Editing an antibody Fv against a putative HNHc nuclease

The target is a putative HNHc nuclease from Fusobacterium mortiferum, possibly just one domain of the protein.

Target sequence: MERITEKQRRYIFVLVRNYADLTKYTPEEAREILTIIYCHQNSVPSFSLSDCSQERASDFIEFILKYTEEWGK

Starting heavy (HC) and light (LC) variable domains: VH: EVQLQQSGAELVKAGASVKLSCPASGLIILDHPMHWVKQRPEQGLEWIGRIAPALGKAKFDPKFQGKATITADTSSNTAYLQLSSLTSEDTAVYYCARAYLSPMDYWGQGTTLTVSS VL: DIQMTQSSSSFSVSLGDRVTITCKATEDLKNWLAWYQQKPGSAPRLLISGASKLQTGVPSRFSGSGSGKDYTLSITSLQTEDVATYYCQQTYSLPFTFGGGTKLEIK

Predicted starting complex, target first:
């Protein structure tokens, strides 16, 4: 199983920080919230950024982009 | 269509507690911060606090610490505001509102609370 | 906490006027400022977010401007349905405080 890349992890942190800035959550709160919502909407078990597949990381990135799209415009 | 259908008017005696409800339809509250706002008769708006339903974590204006408790039940898709040790100062309309990455863009119709002595 | 001041509690206005409502913060808000309209017996309605972003369904005669600590809501060609109380709110930092409100009344 290929693990999350450093490039994917770095991009996720950028997206998480953007969400935190928009909502005024802390970055830690933002990461937890986004993970919980993602797992709930997609019926998947919880995961960590240090312990997930590249496929999971790509799916999570796509989720955050769609989830925050309306606000950014 | 998004609706925040707040519970009906309440008449409650001073010293008691009350729990106001804000059931949501057309949105899943797990996904959105939920806010509560107070408006006393003929007065302006006061922000009470918000909850992140995903975390079950609420934050408040210091003026409402110890007075207000905000909770959410994601299984019933309902946010709640509990007010304790009621006084005449708590007589007001209480609004719930959804905020998604922006200010409160959907509001309930408000619940009128009257505190009697 | 950030204090929000709307210096005028009410304005007497005429239909067709350009109306400007001001809002001052005690700290730089970095444009994290919202405007709401409230009519008697109704919940507030979000008009503007991010100091200048007009919400969907809000008439184009409404606009917001400003930066730093000073923000304005402008209404061009005032209509009868614009008679309401207007509130600013900062959304820069918790607690998200409101201004005291500015009520528009027709002369």
């Amino acid at each position: 199983m290929e693990r999350i890349t450093e490039k994917q992890r770095r991009y996720i942190f950028v997206l998480v920080r953007n969400y935190a800035d928009l909502t005024k959550y802390t970055p830690e709160e933002a990461r937890e919230i986004l993970t919980i919502i993602y797992c709930h909407q997609n019926s998947v078990p919880s995961f960590s950024l240090s312990d997930c597949s590249q496929e999971r990381a790509s799916d999570f990135i796509e989720f955050i982009l769609k989830y925050t799209e309306e606000w950014g415009k | 269509e998004v609706q925040l259908q707040q519970s009906g008017a309440e008449l409650v005696k001073a010293g008691a507690s009350v729990k106001l409800s804000c059931p949501a339809s057309g949105l899943i509250i797990l996904d959105h911060p939920m806010h509560w706002v107070k408006q006393r008769p003929e007065q302006g708006l006061e922000w009470i606090g918000r909850i992140a339903p995903a975390l079950g974590k609420a934050k408040f204006d210091p003026k409402f610490q110890g007075k207000a408790t905000i909770t959410a039940d994601t299984s019933s898709n309902t946010a709640y505001l509990q007010l304790s040790s009621l006084t005449s100062e708590d007589t007001a309309v209480y609004y719930c509102a959804r905020a998604y990455l922006s200010p409160m863009d959907y509001w309930g119709q408000g619940t009128t609370l009257t505190v009697s002595s | 906490d950030i204090q929000m001041t709307q210096s005028s509690s009410s304005f007497s206005v005429s239909l067709g006027d350009r109306v400007t409502i001001t809002c001052k913060a005690t700290e730089d808000l970095k444009n994290w400022l919202a405007w709401y309209q409230q009519k008697p017996g109704s919940a507030p309605r979000l008009l503007i977010s991010g100091a200048s972003k007009l919400q969907t369904g809000v008439p184009s005669r409404f606009s917001g401007s400003g930066s730093g600590k000073d923000y304005t809501l402008s209404i061009t060609s005032l209509q009868t349905e614009d008679v309401a109380t207007y509130y600013c709110q900062q959304t820069y930092s918790l607690p998200f405080t409101f201004g005291g409100g500015t009520k528009l009344e027709i002369k």

The site is mostly helical. It includes a loop bearing Lys24 and Tyr25, a helix presenting Glu29, Ile33 and Ile36, and the C-terminal stretch around Tyr67 and Trp71. Binder residues are labelled HC or LC, and unlabelled residues are the target's. Numbering is sequential along each chain and follows no antibody scheme. All structures and binding outcomes here are computational estimates, and none has been measured. Each round edits the running best, initially the starting design, and is compared with it.

1. Introducing HC p.Ala52Phe and HC p.Pro103Leu greatly decreases predicted affinity. HC Ala52 in CDR-H2 rests against Tyr25, and the phenylalanine also reaches Tyr19 and Ile33. HC Leu103 only grazes Glu70 and Gly72. The binder shifts, losing the contact of HC Pro33 with Tyr25 and the salt bridge from HC Lys59 to Glu29. The larger ring may wedge the surfaces apart, though either edit could be responsible.

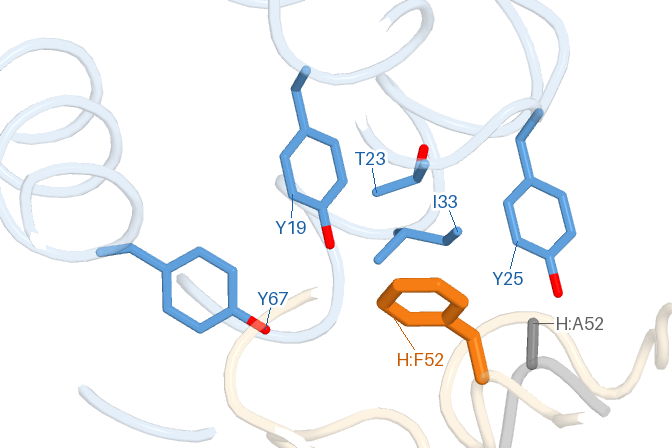
HC p.Ala52Phe near Tyr19, Tyr25 and Ile33, with the old side chain gray, the new one orange and target residues blue. Each close-up shows one of several predicted models, with close polar atoms joined by dashes; the text counts only contacts that most of the models share.

2. Following HC p.Ile51Ser and LC p.Ser49Pro, the modelled complex is less stable. HC position 51 only brushes Tyr25 with either side chain, and LC position 49, in the framework, has no lasting target contact. Yet neighbouring HC Arg50 loses its hydrogen bond to the Lys24 backbone. The cost is probably indirect, perhaps through weakened support for the loops.

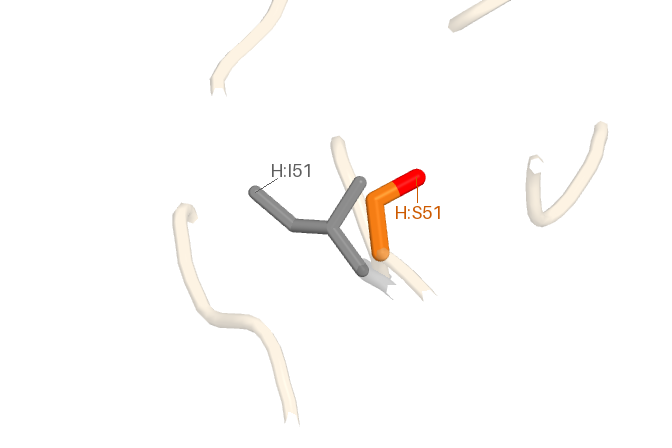
HC p.Ile51Ser, with no target residue close enough to draw.

3. The HC p.Ala54Val and HC p.Tyr100Phe substitutions reduce predicted affinity. Valine adds Ile33 to the alanine's contact with Ile36. In CDR-H3, removing the tyrosine hydroxyl ends a hydrogen bond to the Tyr67 backbone, and the ring lies against Glu70 and Trp71 instead of Tyr67. The extra nonpolar contact may not repay the lost bond in this setting.

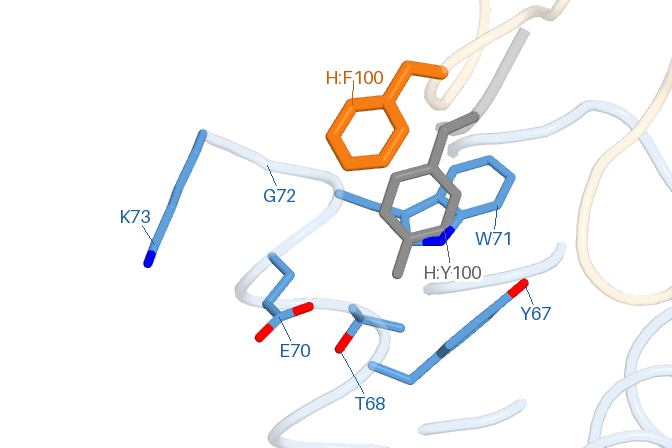
HC p.Tyr100Phe beside Tyr67, Glu70 and Trp71.

4. Introducing HC p.Ala54Met, HC p.Ser102Thr and LC p.Leu94Pro sharply decreases computed affinity. Methionine spreads across Ile33, Ile36 and Ile37, HC Thr102 skims Leu22, and LC Pro94 gives up a faint touch on Lys24. CDR-H1 lets go of His40 and Gln41, while CDR-H2 gains salt bridges to Glu29 and Glu32. Methionine suits an isoleucine patch chemically, but its length may disturb the neighbouring fit.

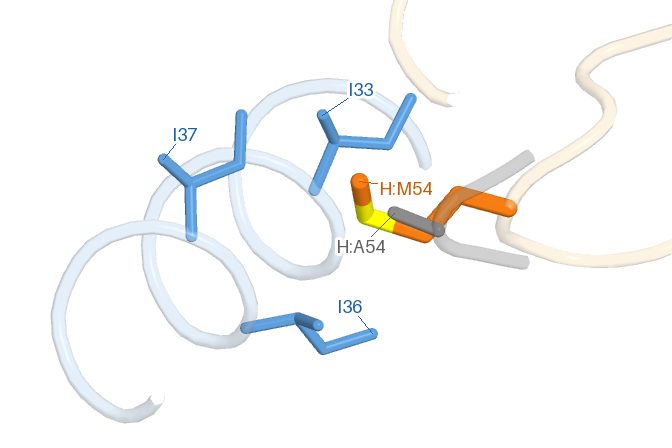
HC p.Ala54Met against Ile33, Ile36 and Ile37.

5. Following HC p.His32Tyr and LC p.Tyr92His, the complex is predicted to be more stable, and this design becomes the running best. HC position 32 has no persistent target contact before or after, and LC position 92 stays at the fringe of Lys24. HC Lys57 now also leans on Glu29, its salt-bridge partner. These contacts do little to explain the gain.

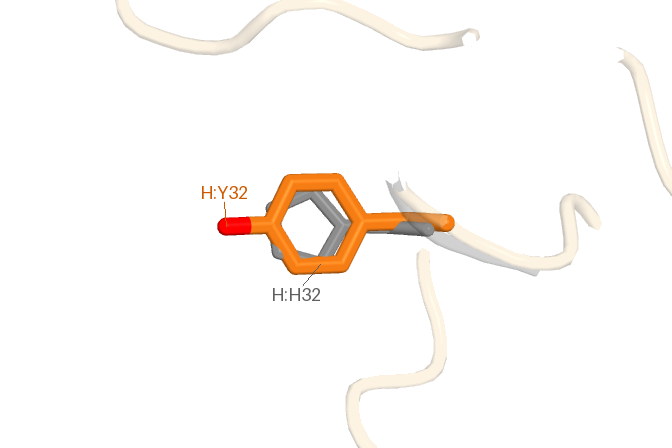
HC p.His32Tyr, with no target residue within drawing range.

6. The HC p.Arg50Tyr, HC p.Leu55Ile and LC p.Phe96Ala substitutions reduce modelled affinity. HC Tyr50 keeps the arginine's hydrogen bond to the Thr23 backbone but not the one to Lys24. HC Ile55 meets Glu29, Glu32 and Ile33, as leucine does. LC Ala96 loses the ring's contact with Lys24, and LC Trp32 also leaves Lys24 and Asp21. Aromatic rings suit the long hydrocarbon stem of lysine, so uncovering Lys24 is a plausible cost.

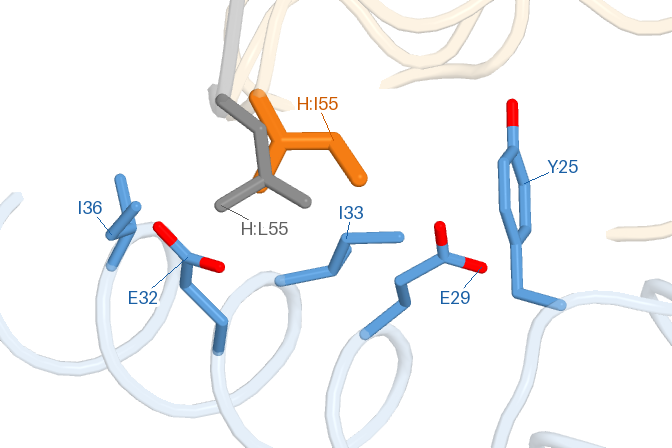
HC p.Leu55Ile among Glu29, Glu32 and Ile33.

7. Introducing HC p.Asp31Gly, HC p.Tyr100Asp and HC p.Ser102Asn decreases predicted affinity. HC Asp31 hydrogen-bonds to Gln41 and, through its backbone, to Tyr67, whereas glycine makes only glancing contacts. HC Asp100 loses the bond to the Tyr67 backbone and most of the ring's contact with Glu70 and Trp71. HC Asn102 drops a marginal touch on Leu22. Replacing a ring with a negative charge near Glu70 probably adds to the cost of the missing bonds.

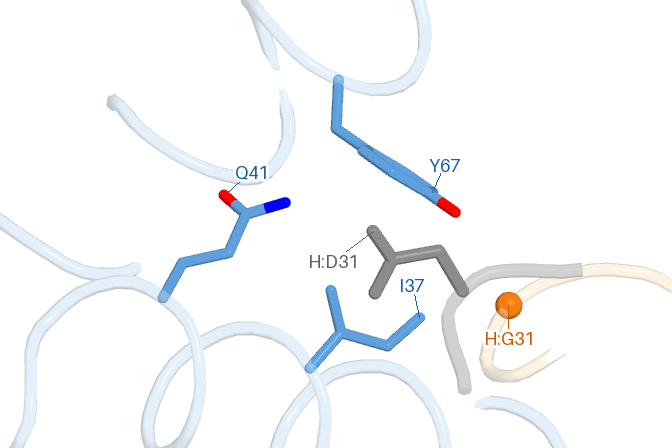
HC p.Asp31Gly near Ile37, Gln41 and Tyr67.

8. Following HC p.Ala52Leu, HC p.Ala54Thr and LC p.Phe96Tyr, the modelled complex is much less stable. In the running best, the two alanines fit against Tyr25, Ile33 and Ile36, and LC Phe96 covers Lys24. The variant cannot be placed reliably, so its contacts are unknown. Crowding at HC position 52 would agree with round 1, but remains a guess.

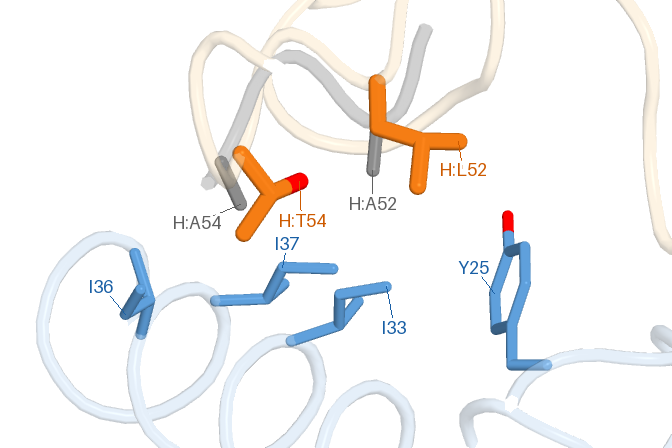
HC p.Ala54Thr and HC p.Ala52Leu with Tyr25, Ile33, Ile36 and Ile37.

9. The HC p.Arg50Pro and LC p.Phe96Arg substitutions reduce computed affinity. Proline cannot donate the arginine's hydrogen bonds to the Thr23 and Lys24 backbone, and it leaves Tyr25 too. LC Arg96 finds no stable partner, perhaps because its charge is unwelcome near Lys24. The binder moves, and HC Pro33 and LC Trp32 also lose their hold on this loop.

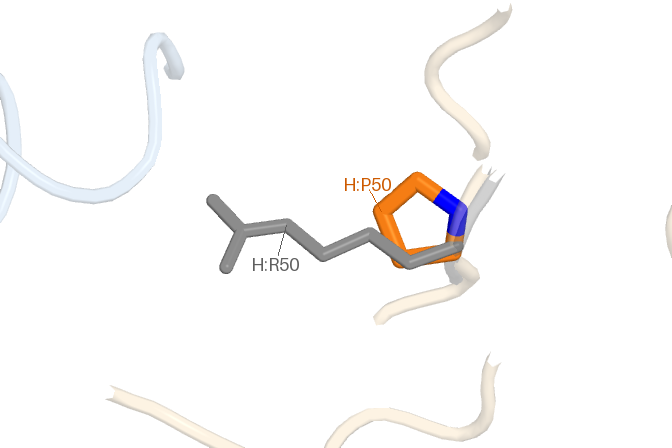
HC p.Arg50Pro, with the old binder laid onto the new pose and no target residue near enough to draw.

10. Introducing HC p.Asp31Gly, LC p.Trp32His and LC p.His92Tyr decreases predicted affinity. This time glycine retains the backbone hydrogen bond to Tyr67, but the bond to Gln41 again goes. LC His32 reaches only Lys24, whereas tryptophan also spans Asp21 and Leu22. The reversion at LC position 92 still just brushes Lys24. The smaller ring and missing carboxylate are both likely contributors.

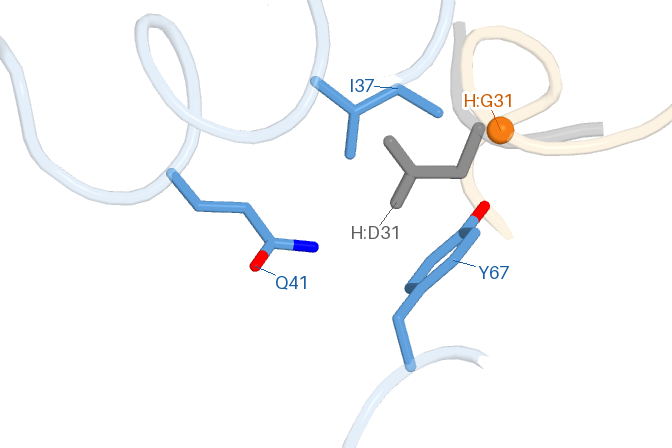
HC p.Asp31Gly with Ile37, Gln41 and Tyr67.

11. Following HC p.Lys57Tyr and LC p.Phe96Asn, the complex is predicted to be far less stable. Tyrosine exchanges the salt bridge to Glu29 for a hydrogen bond, and LC Asn96 does not engage Lys24. The binder repositions, parting HC Pro33 from Tyr25, HC Arg50 from the Lys24 backbone and HC Leu101 from Leu22. Losing a charge pair and an aromatic contact together may loosen the whole arrangement.

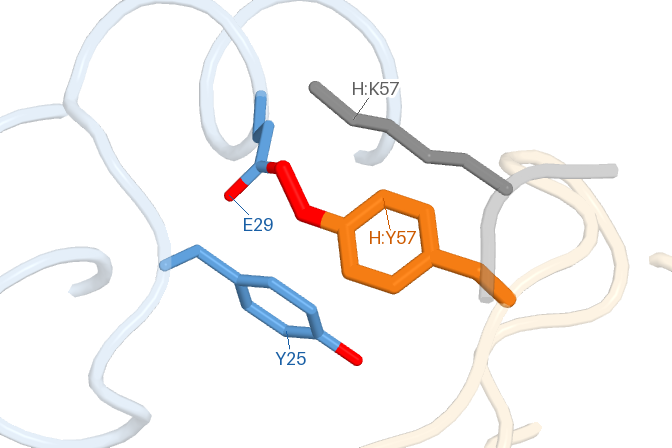
HC p.Lys57Tyr beside Tyr25 and Glu29.

12. The HC p.Leu101Glu and LC p.Leu94Ala substitutions strongly reduce modelled affinity. HC Leu101 nestles against Leu22 and Trp71, whereas glutamate only skims them and the target's last residues. LC Ala94 loses a faint contact with Lys24. The pose changes and CDR-H1 releases His40 and Gln41. A carboxylate is costly to bury, which probably makes it a poor match for this nonpolar spot.

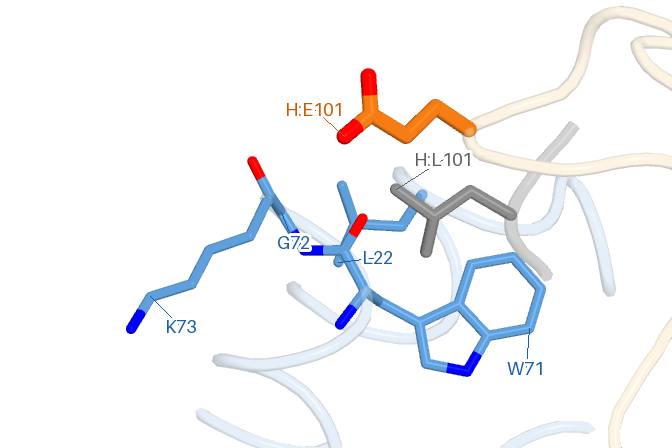
HC p.Leu101Glu near Leu22, Trp71, Gly72 and Lys73.

13. Introducing HC p.Tyr100Phe and HC p.Leu101His increases predicted affinity, giving a new running best. HC Phe100 forfeits the bond to the Tyr67 backbone but stays on Trp71. HC His101 leaves Leu22, lies against Glu70 and Trp71, and forms a main-chain hydrogen bond with Gly72. LC Lys30, LC Trp32 and LC Gly50 all pick up Lys73. The same phenylalanine edit is part of a predicted loss in round 3, so its value may depend on context, here a closer hold on the C-terminus.

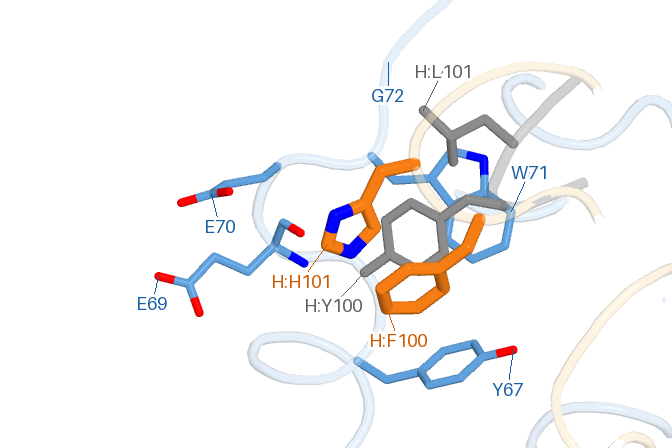
HC p.Leu101His and HC p.Tyr100Phe near Tyr67, Glu70, Trp71 and Gly72, with the old binder laid onto the new pose.

14. Following HC p.Ala54Pro, HC p.Pro103Ser and LC p.Lys30Trp, the computed complex is more stable, and this becomes the running best. HC Pro54 keeps Ile33 and trades Ile36 for Ile37. Neither HC Ser103 nor LC Trp30 keeps its predecessor's contact with Lys73. As the binder shifts, CDR-H1 leaves His40 and Gln41, HC Asp31 bonds to Tyr67 through its side chain, and HC Tyr32 now hydrogen-bonds to Glu70. Compact, rigid proline may suit the isoleucine patch, though the gain belongs to the edits jointly.

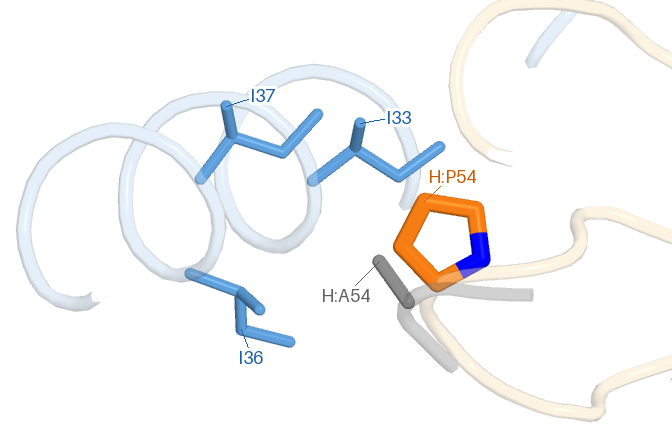
HC p.Ala54Pro against Ile33, Ile36 and Ile37.

15. The HC p.Asp31Glu and HC p.Pro54Lys substitutions greatly reduce predicted affinity. The longer glutamate loses the hydrogen bond to Tyr67, and lysine lies on Ile36 and Ile37, leaving Ile33. HC Tyr32 separates from Glu70 and HC Pro33 from Trp71, despite new contacts around Asp21, Leu22 and Lys24. Both side chains may be too long, and lysine also brings charge to a greasy surface.

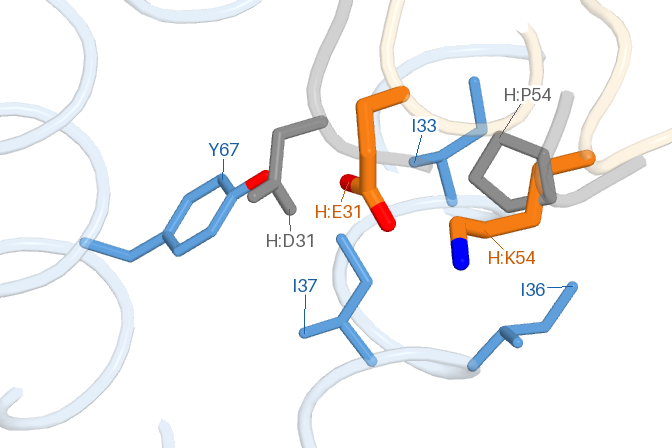
HC p.Pro54Lys and HC p.Asp31Glu with Ile33, Ile36, Ile37 and Tyr67.

16. Introducing HC p.Tyr32Ser and HC p.Ser102Lys greatly decreases modelled affinity. Serine loses the tyrosine's hydrogen bond to Glu70 and its ring contacts with Glu70 and Trp71. HC Lys102 abandons light touches on Leu22 and Lys24. The tyrosine, without a partner in round 5, appears to have become an anchor in the shifted pose, although the added lysine may also hurt.

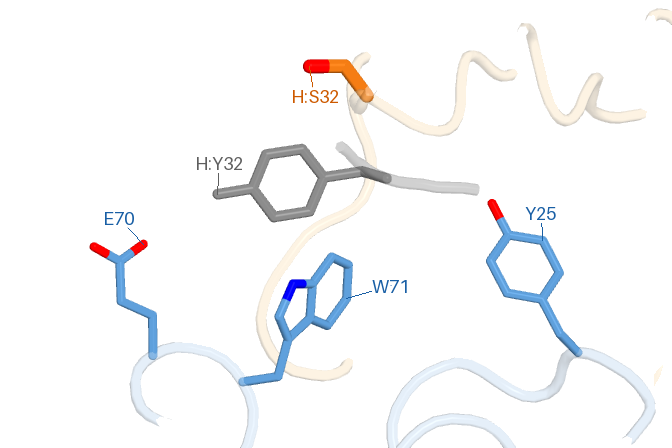
HC p.Tyr32Ser near Tyr25, Glu70 and Trp71.

The overall best is the round 14 design, which carries the edits of rounds 5, 13 and 14. Its interface is confidently modelled, and it is predicted to bind far better than the start.

Final sequences: VH: EVQLQQSGAELVKAGASVKLSCPASGLIILDYPMHWVKQRPEQGLEWIGRIAPPLGKAKFDPKFQGKATITADTSSNTAYLQLSSLTSEDTAVYYCARAFHSSMDYWGQGTTLTVSS VL: DIQMTQSSSSFSVSLGDRVTITCKATEDLWNWLAWYQQKPGSAPRLLISGASKLQTGVPSRFSGSGSGKDYTLSITSLQTEDVATYYCQQTHSLPFTFGGGTKLEIK

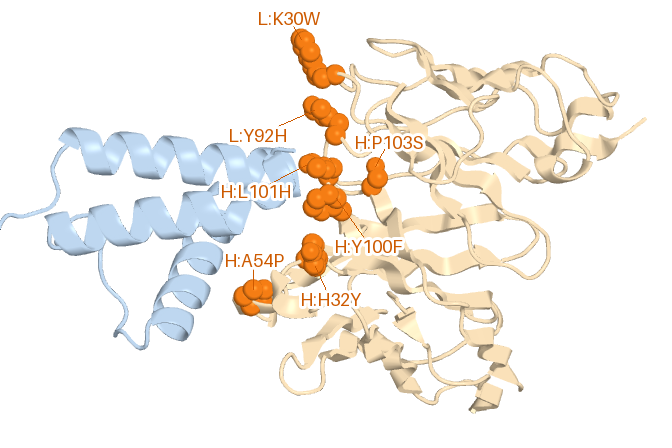
The final complex, with the target pale blue, the binder pale orange and side chains that differ from the start as orange spheres.

The predictions favor rings around Glu70 and Trp71, supplied by HC Tyr32, HC Phe100 and HC His101, with a short hydrogen-bonding HC Asp31 at Tyr67. Against Tyr25 and the isoleucine patch they favor compact nonpolar residues, HC Pro33, HC Ala52 and HC Pro54, flanked by HC Leu55. HC Arg50 lies on Tyr25 and now provides the positive partner for Glu29. Lys24 is covered by the aromatic LC Trp32 and LC Phe96, with a backbone hydrogen bond from LC His92.

The predictions disfavor bulk at HC position 52, long side chains at HC position 54, acids at HC positions 100 and 101, shrinking HC Tyr32 or LC Trp32, and replacing HC Asp31, HC Arg50 or LC Phe96. Because every round combines edits, these preferences are inferences from recurring patterns and contacts.